Q: The target is immunity protein 50 of a polymorphic toxin system, from Dysgonomonas: MNKYQGEDIGFSIKVWTDNTKSQLLDLDSVAEIIVYIYTDGCKKAMFSKTIKEGYIKLSKVSNTEYSAILDSSITSLLAPGALKIEINIAETEASIPDGKWNLIQRATFGVLKKSLIKIES

The starting antibody Fv, with heavy (HC) and light (LC) chains each numbered sequentially: VH: QVQLVESGPALVKPTQTLTLTCSFSGFSLDDDVVSDSWIRQPPGKALEWLALIRSDDFKGYSSSLKTRLTISKDTSKSQVVLTMTNMDPVDTATYYCAREYDGQFITFDGFDLWGRGTLVTVSS VL: QPVLTQPPSASGTPGQRVTISCSGSSSNFAGASVSWYQQVPGTAPKLLIYGNFFRASGVPDRFSGSKSATSASLAISGLQSEDEADYYCAAEDESRPYGTVFGGGTKLTVL

Structure prediction before any mutation:
Amino acid sequence: MNKYQGEDIGFSIKVWTDNTKSQLLDLDSVAEIIVYIYTDGCKKAMFSKTIKEGYIKLSKVSNTEYSAILDSSITSLLAPGALKIEINIAETEASIPDGKWNLIQRATFGVLKKSLIKIES
Amino acid sequence: QVQLVESGPALVKPTQTLTLTCSFSGFSLDDDVVSDSWIRQPPGKALEWLALIRSDDFKGYSSSLKTRLTISKDTSKSQVVLTMTNMDPVDTATYYCAREYDGQFITFDGFDLWGRGTLVTVSS
Amino acid sequence: QPVLTQPPSASGTPGQRVTISCSGSSSNFAGASVSWYQQVPGTAPKLLIYGNFFRASGVPDRFSGSKSATSASLAISGLQSEDEADYYCAAEDESRPYGTVFGGGTKLTVL
Repeated sequence: MNKYQGEDIGFSIKVWTDNTKSQLLDLDSVAEIIVYIYTDGCKKAMFSKTIKEGYIKLSKVSNTEYSAILDSSITSLLAPGALKIEINIAETEASIPDGKWNLIQRATFGVLKKSLIKIES
Repeated sequence: QVQLVESGPALVKPTQTLTLTCSFSGFSLDDDVVSDSWIRQPPGKALEWLALIRSDDFKGYSSSLKTRLTISKDTSKSQVVLTMTNMDPVDTATYYCAREYDGQFITFDGFDLWGRGTLVTVSS
Repeated sequence: QPVLTQPPSASGTPGQRVTISCSGSSSNFAGASVSWYQQVPGTAPKLLIYGNFFRASGVPDRFSGSKSATSASLAISGLQSEDEADYYCAAEDESRPYGTVFGGGTKLTVL
């Protein structure tokens, strides 16, 4: 997706169990979902399924879909360039107190373009 | 700049094979989580999805047309190629290539980039 | 074979709110993400809404999307003459989860 700094960026998370995309993972049953959205600058937006300090809470759409909006106040502070996403899911694991973490995907999913000078609408 | 451009326009005779090329710039099919789709629209009619190719070389085809379609990519040339066999006058349409962000395990919905479209006419 | 059903036409006067429906026939529609496209005659489609309700870049907030288990809707408030176009919904093909099905389209007339 291509967006300008200062625009809201909406996104949804659906996780397929394999690359043929025949079955969705039940996201409601996982212990945690962490999403990072960033560019090459120092700042990143952080999202979580559970309430977590410093994180924006993901909204449940269904058992297989969670969503959020990256607010314009955050997108105005990200450096222009490739929009990158990183998705981590924690499964419950009895031998691991914080759950078993898996990196599902790290990818470029768009471009954040430099805003026009004094965009007001 | 980010764009898609279809080859053509084309005039083909019934039974001939159509080959369309989508040339793209400003993004990579190898480095980005994208798919390229072909979508057609007969004059005055609805959009019809035909096929996709994903950055990991995964291919999908319309179930009604899959025996007639082949899609491939050449990322060194920044091109996607669609081949459609046994053309018929009913296949006369504007053909579009379109992009969405589509990963191996995650889909970012929507065709956010479209080519201008190319007219394919099949006449006897 | 999946079908997305739209009314063939809709109309309104400037300033009114118009809704365009998109009904899914498949059991997969409840979990599917719907996108909406505007097509001015003679041009390529333009993405308006993705992920059921997120606006694409540059789309005014008078366009909004919504979704239920069996249907999706595009709403246009403050209708303007330049909104006269064809509108298409799209969603995943139920027979192949990575394919796309388009609705039949709705011709919107601004009176």

A: All structures and binding outcomes here are computed predictions, not laboratory measurements.

Q: What happens with serine in place of HC Arg54 and tyrosine in place of LC Phe53?

A: The variant ranks lower, so the starting design remains the template for further mutations. Serine removes a positive charge near target Lys21 but loses arginine's hydrogen bond to the target Asn19 backbone. LC position 53 loses its faint contact with target Ser67. New backbone hydrogen bonds from CDR-H3 apparently do not compensate.

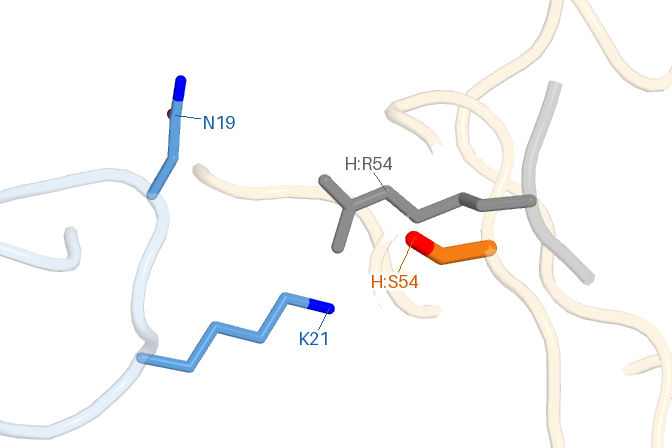
Serine (orange) in place of HC Arg54 (gray), with target Asn19 and Lys21 (blue). Each close-up shows one of several predicted models, with close polar atoms joined by dashes; the text counts only contacts that most of the models share.

Q: And tyrosine in place of HC Arg54, with glutamine in place of HC Tyr101?

A: This ranks far worse, with no reliable placement on the target. In the template, Tyr101 rests against target Met1, Phe109 and Gly110, a largely nonpolar patch that glutamine may cover poorly. Losing arginine's hydrogen bond could also contribute.

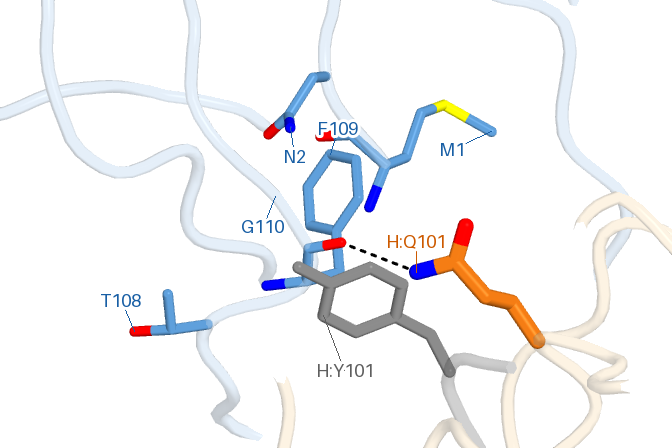
Glutamine in place of HC Tyr101, with target Met1, Phe109 and Gly110.

Q: What about alanine in place of LC Ser33 and phenylalanine in place of LC Tyr50?

A: They are expected to hurt greatly. Each removes a hydroxyl: Ser33 hydrogen-bonds to target Lys14, and the framework residue Tyr50 to the target Gly10 backbone. Either bond may matter, but the new complex is too uncertain to interpret.

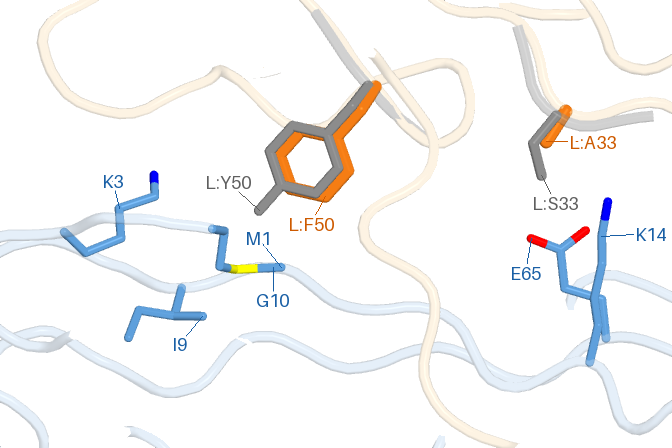
Phenylalanine in place of LC Tyr50 and alanine in place of LC Ser33, overlaid on the template's pose, with target Met1, Gly10 and Lys14.

Q: How does tryptophan in place of HC Phe58 fare with aspartate in place of LC Ser33?

A: The calculation disfavors the pair. Tryptophan lies against target Thr20, as phenylalanine does. Aspartate forms a salt bridge with target Lys14 but also sits near target Glu65, so repulsion may offset the attraction.

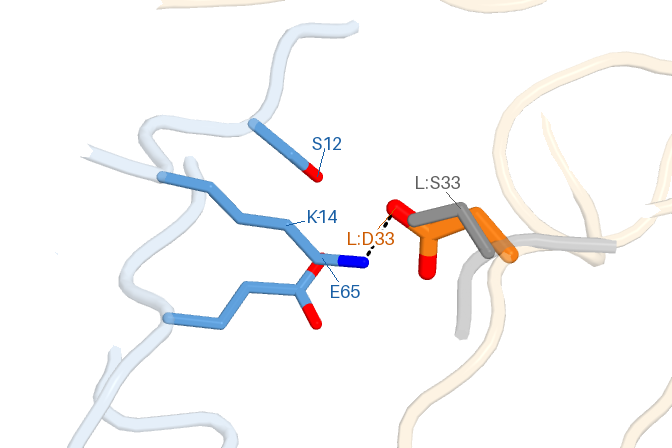
Aspartate in place of LC Ser33, with target Ser12, Lys14 and Glu65.

Q: What comes of proline in place of HC Asp32, plus tyrosine in place of LC Phe53?

A: This trial ranks worse. Asp32, in CDR-H1, only grazes target Thr108, whereas proline meets target Ala107, and HC Val33 gains contact with target Phe109. Either ring at LC position 53 just brushes target Ser67. HC Phe58, however, loses its packing against target Thr20, which may outweigh the gains.

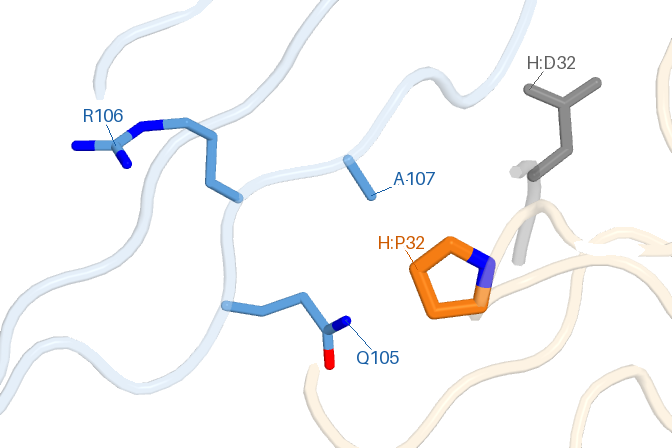
Proline in place of HC Asp32, with the template overlaid on the new pose beside target Gln105, Arg106 and Ala107.

Q: What about leucine in place of HC Arg99 and aspartate in place of HC Ile106?

A: The variant ranks higher and becomes the template. Both positions are in CDR-H3. Arg99 hardly reaches target Asn2, and leucine makes no lasting contact. Ile106 lies against target Ile87 and Gln105, while aspartate instead pairs backbones with target Lys14, packs against and hydrogen-bonds to target Trp16, and forms a salt bridge with target Lys21.

The loop's other contacts shift too. HC Tyr101 gains target Gln105 and Ala107, HC Gln104 pairs backbones with target Trp16, and HC Phe105 now sits among hydrophobic target side chains. Aspartate plausibly encourages this arrangement by complementing the lysine, though neither mutation is tested alone.

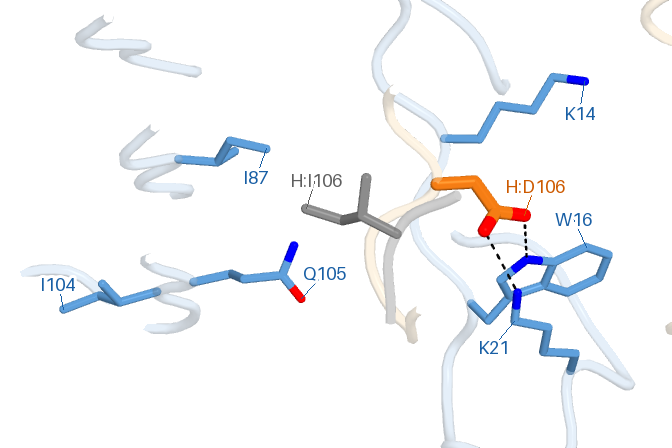
Aspartate in place of HC Ile106, with target Lys14, Trp16, Lys21, Ile87 and Gln105.

Q: And alanine in place of HC Gly103, with proline in place of LC Phe54?

A: These are strongly disfavored, and no dependable complex emerges. The Gly103 backbone hydrogen-bonds to target Lys21, and Phe54 covers target Gly10, Phe11 and Ile69. Both mutations restrict the backbone, and proline also removes an aromatic surface, so loop shape or packing may suffer.

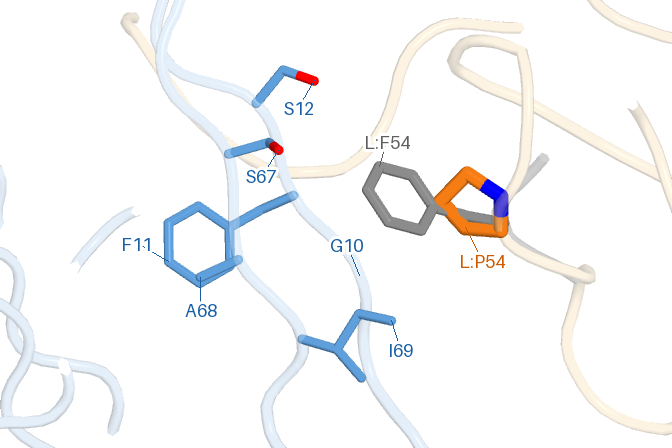
Proline in place of LC Phe54, overlaid on the template's pose, with target Gly10, Phe11 and Ile69.

Q: What follows from tyrosine in place of HC Phe105 and glutamine in place of LC Tyr50?

A: The design ranks far lower, with its position unresolved. Phe105 nestles against target Val15, Ile87, Ile89, Leu103, Ile104 and Gln105, a mostly greasy site where burying a hydroxyl could be costly. Glutamine removes the ring lying on target Met1 and Gly10, another possible cause.

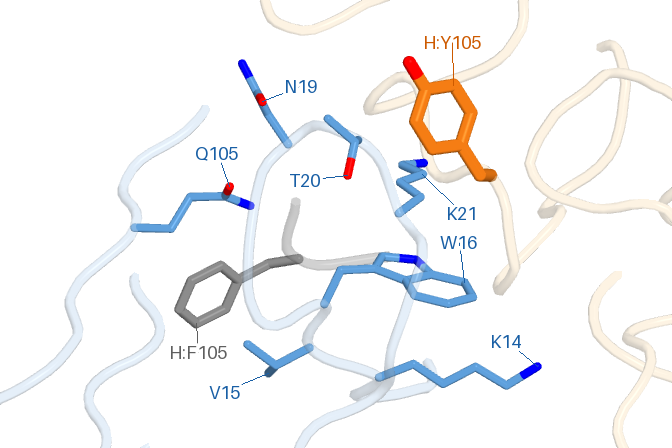
Tyrosine in place of HC Phe105, overlaid on the template's pose, with target Val15, Trp16 and Gln105.

Q: How about tyrosine in place of HC Phe58 and isoleucine in place of HC Tyr101?

A: They are expected to hurt badly, and the new contacts cannot be trusted. In this template Phe58 only skims target Asn19, while Tyr101 hydrogen-bonds to target Gln105 and covers target Ala107 and Phe109. Isoleucine, lacking both ring and hydroxyl, is the likelier but unproven cause.

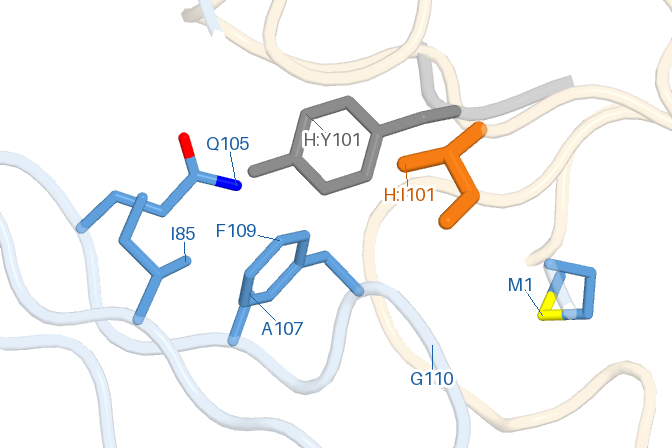
Isoleucine in place of HC Tyr101, with target Gln105, Ala107 and Phe109.

Q: What happens with tyrosine in place of LC Phe54 and glycine in place of LC Ser57?

A: The calculation favors this CDR-L2 pair, and both join the template. Tyrosine keeps the packing against target Gly10, Phe11 and Ile69 and adds a hydrogen bond to the Phe11 backbone. Glycine gives up serine's hydrogen bonds to target Asn2 and Glu7 and most of its contact with target Lys3. Elsewhere, HC Asp112 gains contact with target Met1. The added hydroxyl is a plausible benefit, but glycine's flexibility may contribute.

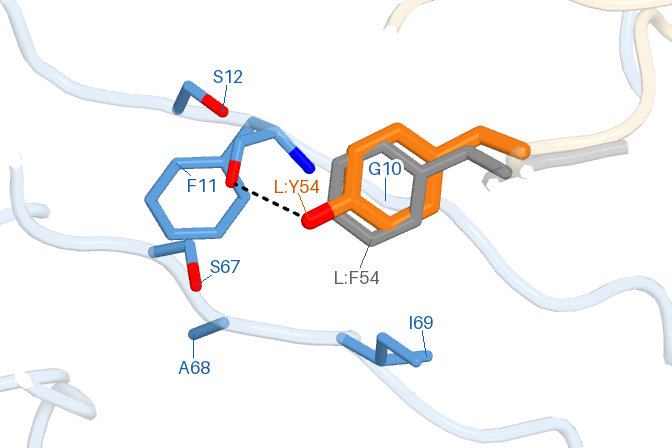
Tyrosine in place of LC Phe54, with target Gly10, Phe11 and Ile69.

Q: And arginine in place of HC Gly103, with alanine in place of LC Pro97?

A: This ranks much worse and yields no trustworthy arrangement. Both original residues meet target Lys21, glycine through its backbone and proline through packing. Arginine may crowd or repel that lysine, while alanine offers it less surface.

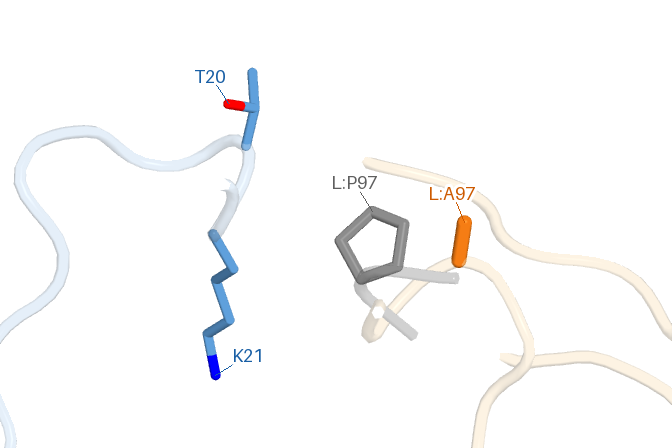
Alanine in place of LC Pro97, overlaid on the template's pose, with target Thr20 and Lys21.

Q: What about methionine in place of HC Gln104 and leucine in place of LC Tyr54?

A: The pair is heavily disfavored, leaving the binding geometry uncertain. Gln104 lies against target Trp16 and hydrogen-bonds to its backbone, and methionine lacks glutamine's polar amide. Leucine has neither tyrosine's flat ring nor its hydroxyl for the target Phe11 backbone. Hydrophobicity alone seems insufficient at one or both sites.

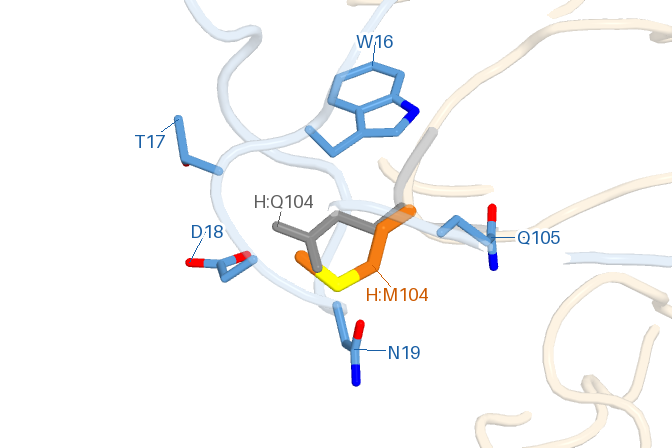
Methionine in place of HC Gln104, with target Trp16, Thr17 and Asn19.

Q: How does alanine in place of HC Tyr101 fare with serine in place of LC Arg55?

A: It ranks far lower. Alanine keeps none of tyrosine's contacts with target Gln105, Ala107 and Phe109, whereas serine preserves arginine's backbone hydrogen bond to target Lys3. That points toward the missing tyrosine, without isolating it.

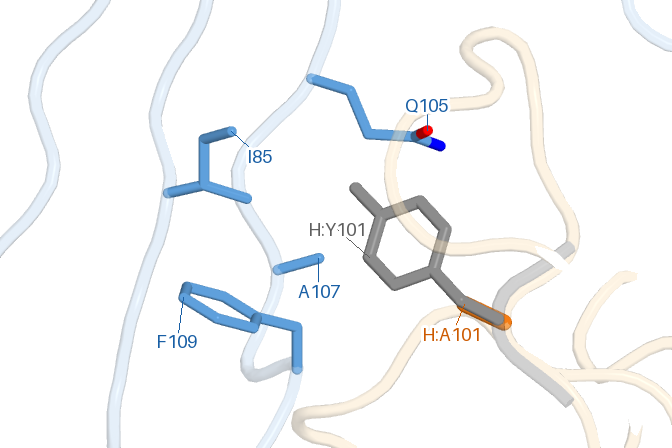
Alanine in place of HC Tyr101, with target Gln105, Ala107 and Phe109.

Q: And histidine in place of both HC Phe105 and LC Gly57?

A: This is expected to hurt severely, with no credible docking predicted. Histidine is smaller and more polar than phenylalanine and probably suits the site around target Ile87 and Ile89 poorly. At LC position 57, it adds bulk where glycine lightly touches target Asn2, Lys3 and Glu7.

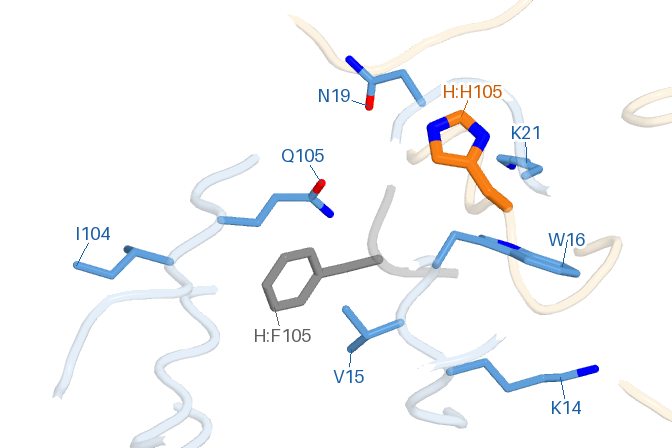
Histidine in place of HC Phe105, overlaid on the template's pose, with target Val15, Ile104 and Gln105.

Q: Which design ranks best overall?

A: It carries leucine in place of HC Arg99, aspartate in place of HC Ile106, tyrosine in place of LC Phe54 and glycine in place of LC Ser57. It ranks better than the start, and its interface is confidently predicted.

Its sequence is: VH: QVQLVESGPALVKPTQTLTLTCSFSGFSLDDDVVSDSWIRQPPGKALEWLALIRSDDFKGYSSSLKTRLTISKDTSKSQVVLTMTNMDPVDTATYYCALEYDGQFDTFDGFDLWGRGTLVTVSS VL: QPVLTQPPSASGTPGQRVTISCSGSSSNFAGASVSWYQQVPGTAPKLLIYGNFYRAGGVPDRFSGSKSATSASLAISGLQSEDEADYYCAAEDESRPYGTVFGGGTKLTVL

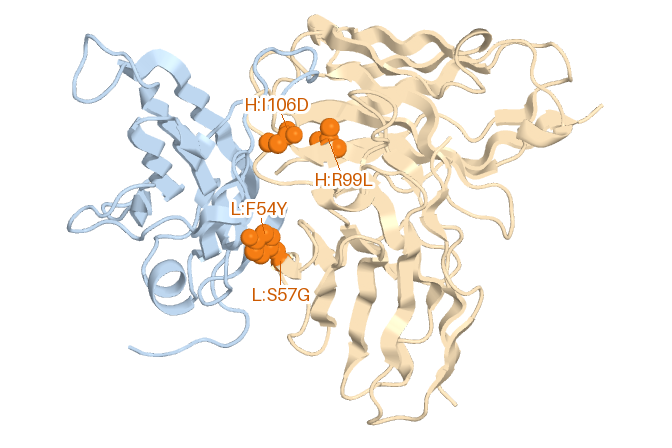
The final complex, with the target pale blue, the binder pale orange and the mutated side chains as orange spheres.

Q: What does this target want from a binder?

A: The predictions favor an interface led by CDR-H3: HC Phe105 in the hydrophobic site around target Ile87, HC Tyr101 and Phe108 against target Phe109, and acidic HC Asp102 and Asp106 beside target Lys21. HC Gln104, Asp106 and Thr107 pair backbones with target Trp16, Lys14 and Ser12. LC Tyr50 and Tyr54 combine ring packing with hydrogen bonds to the target backbone at Gly10 and Phe11.

They disfavor variants that replace HC Tyr101, enlarge HC Gly103, make HC Phe105 more polar, replace LC Tyr50 or remove the aromatic ring at LC position 54. Losing HC Arg54 or placing an acid near target Glu65 also looks unhelpful. Because the mutations come in pairs, each of these single-position preferences remains an inference.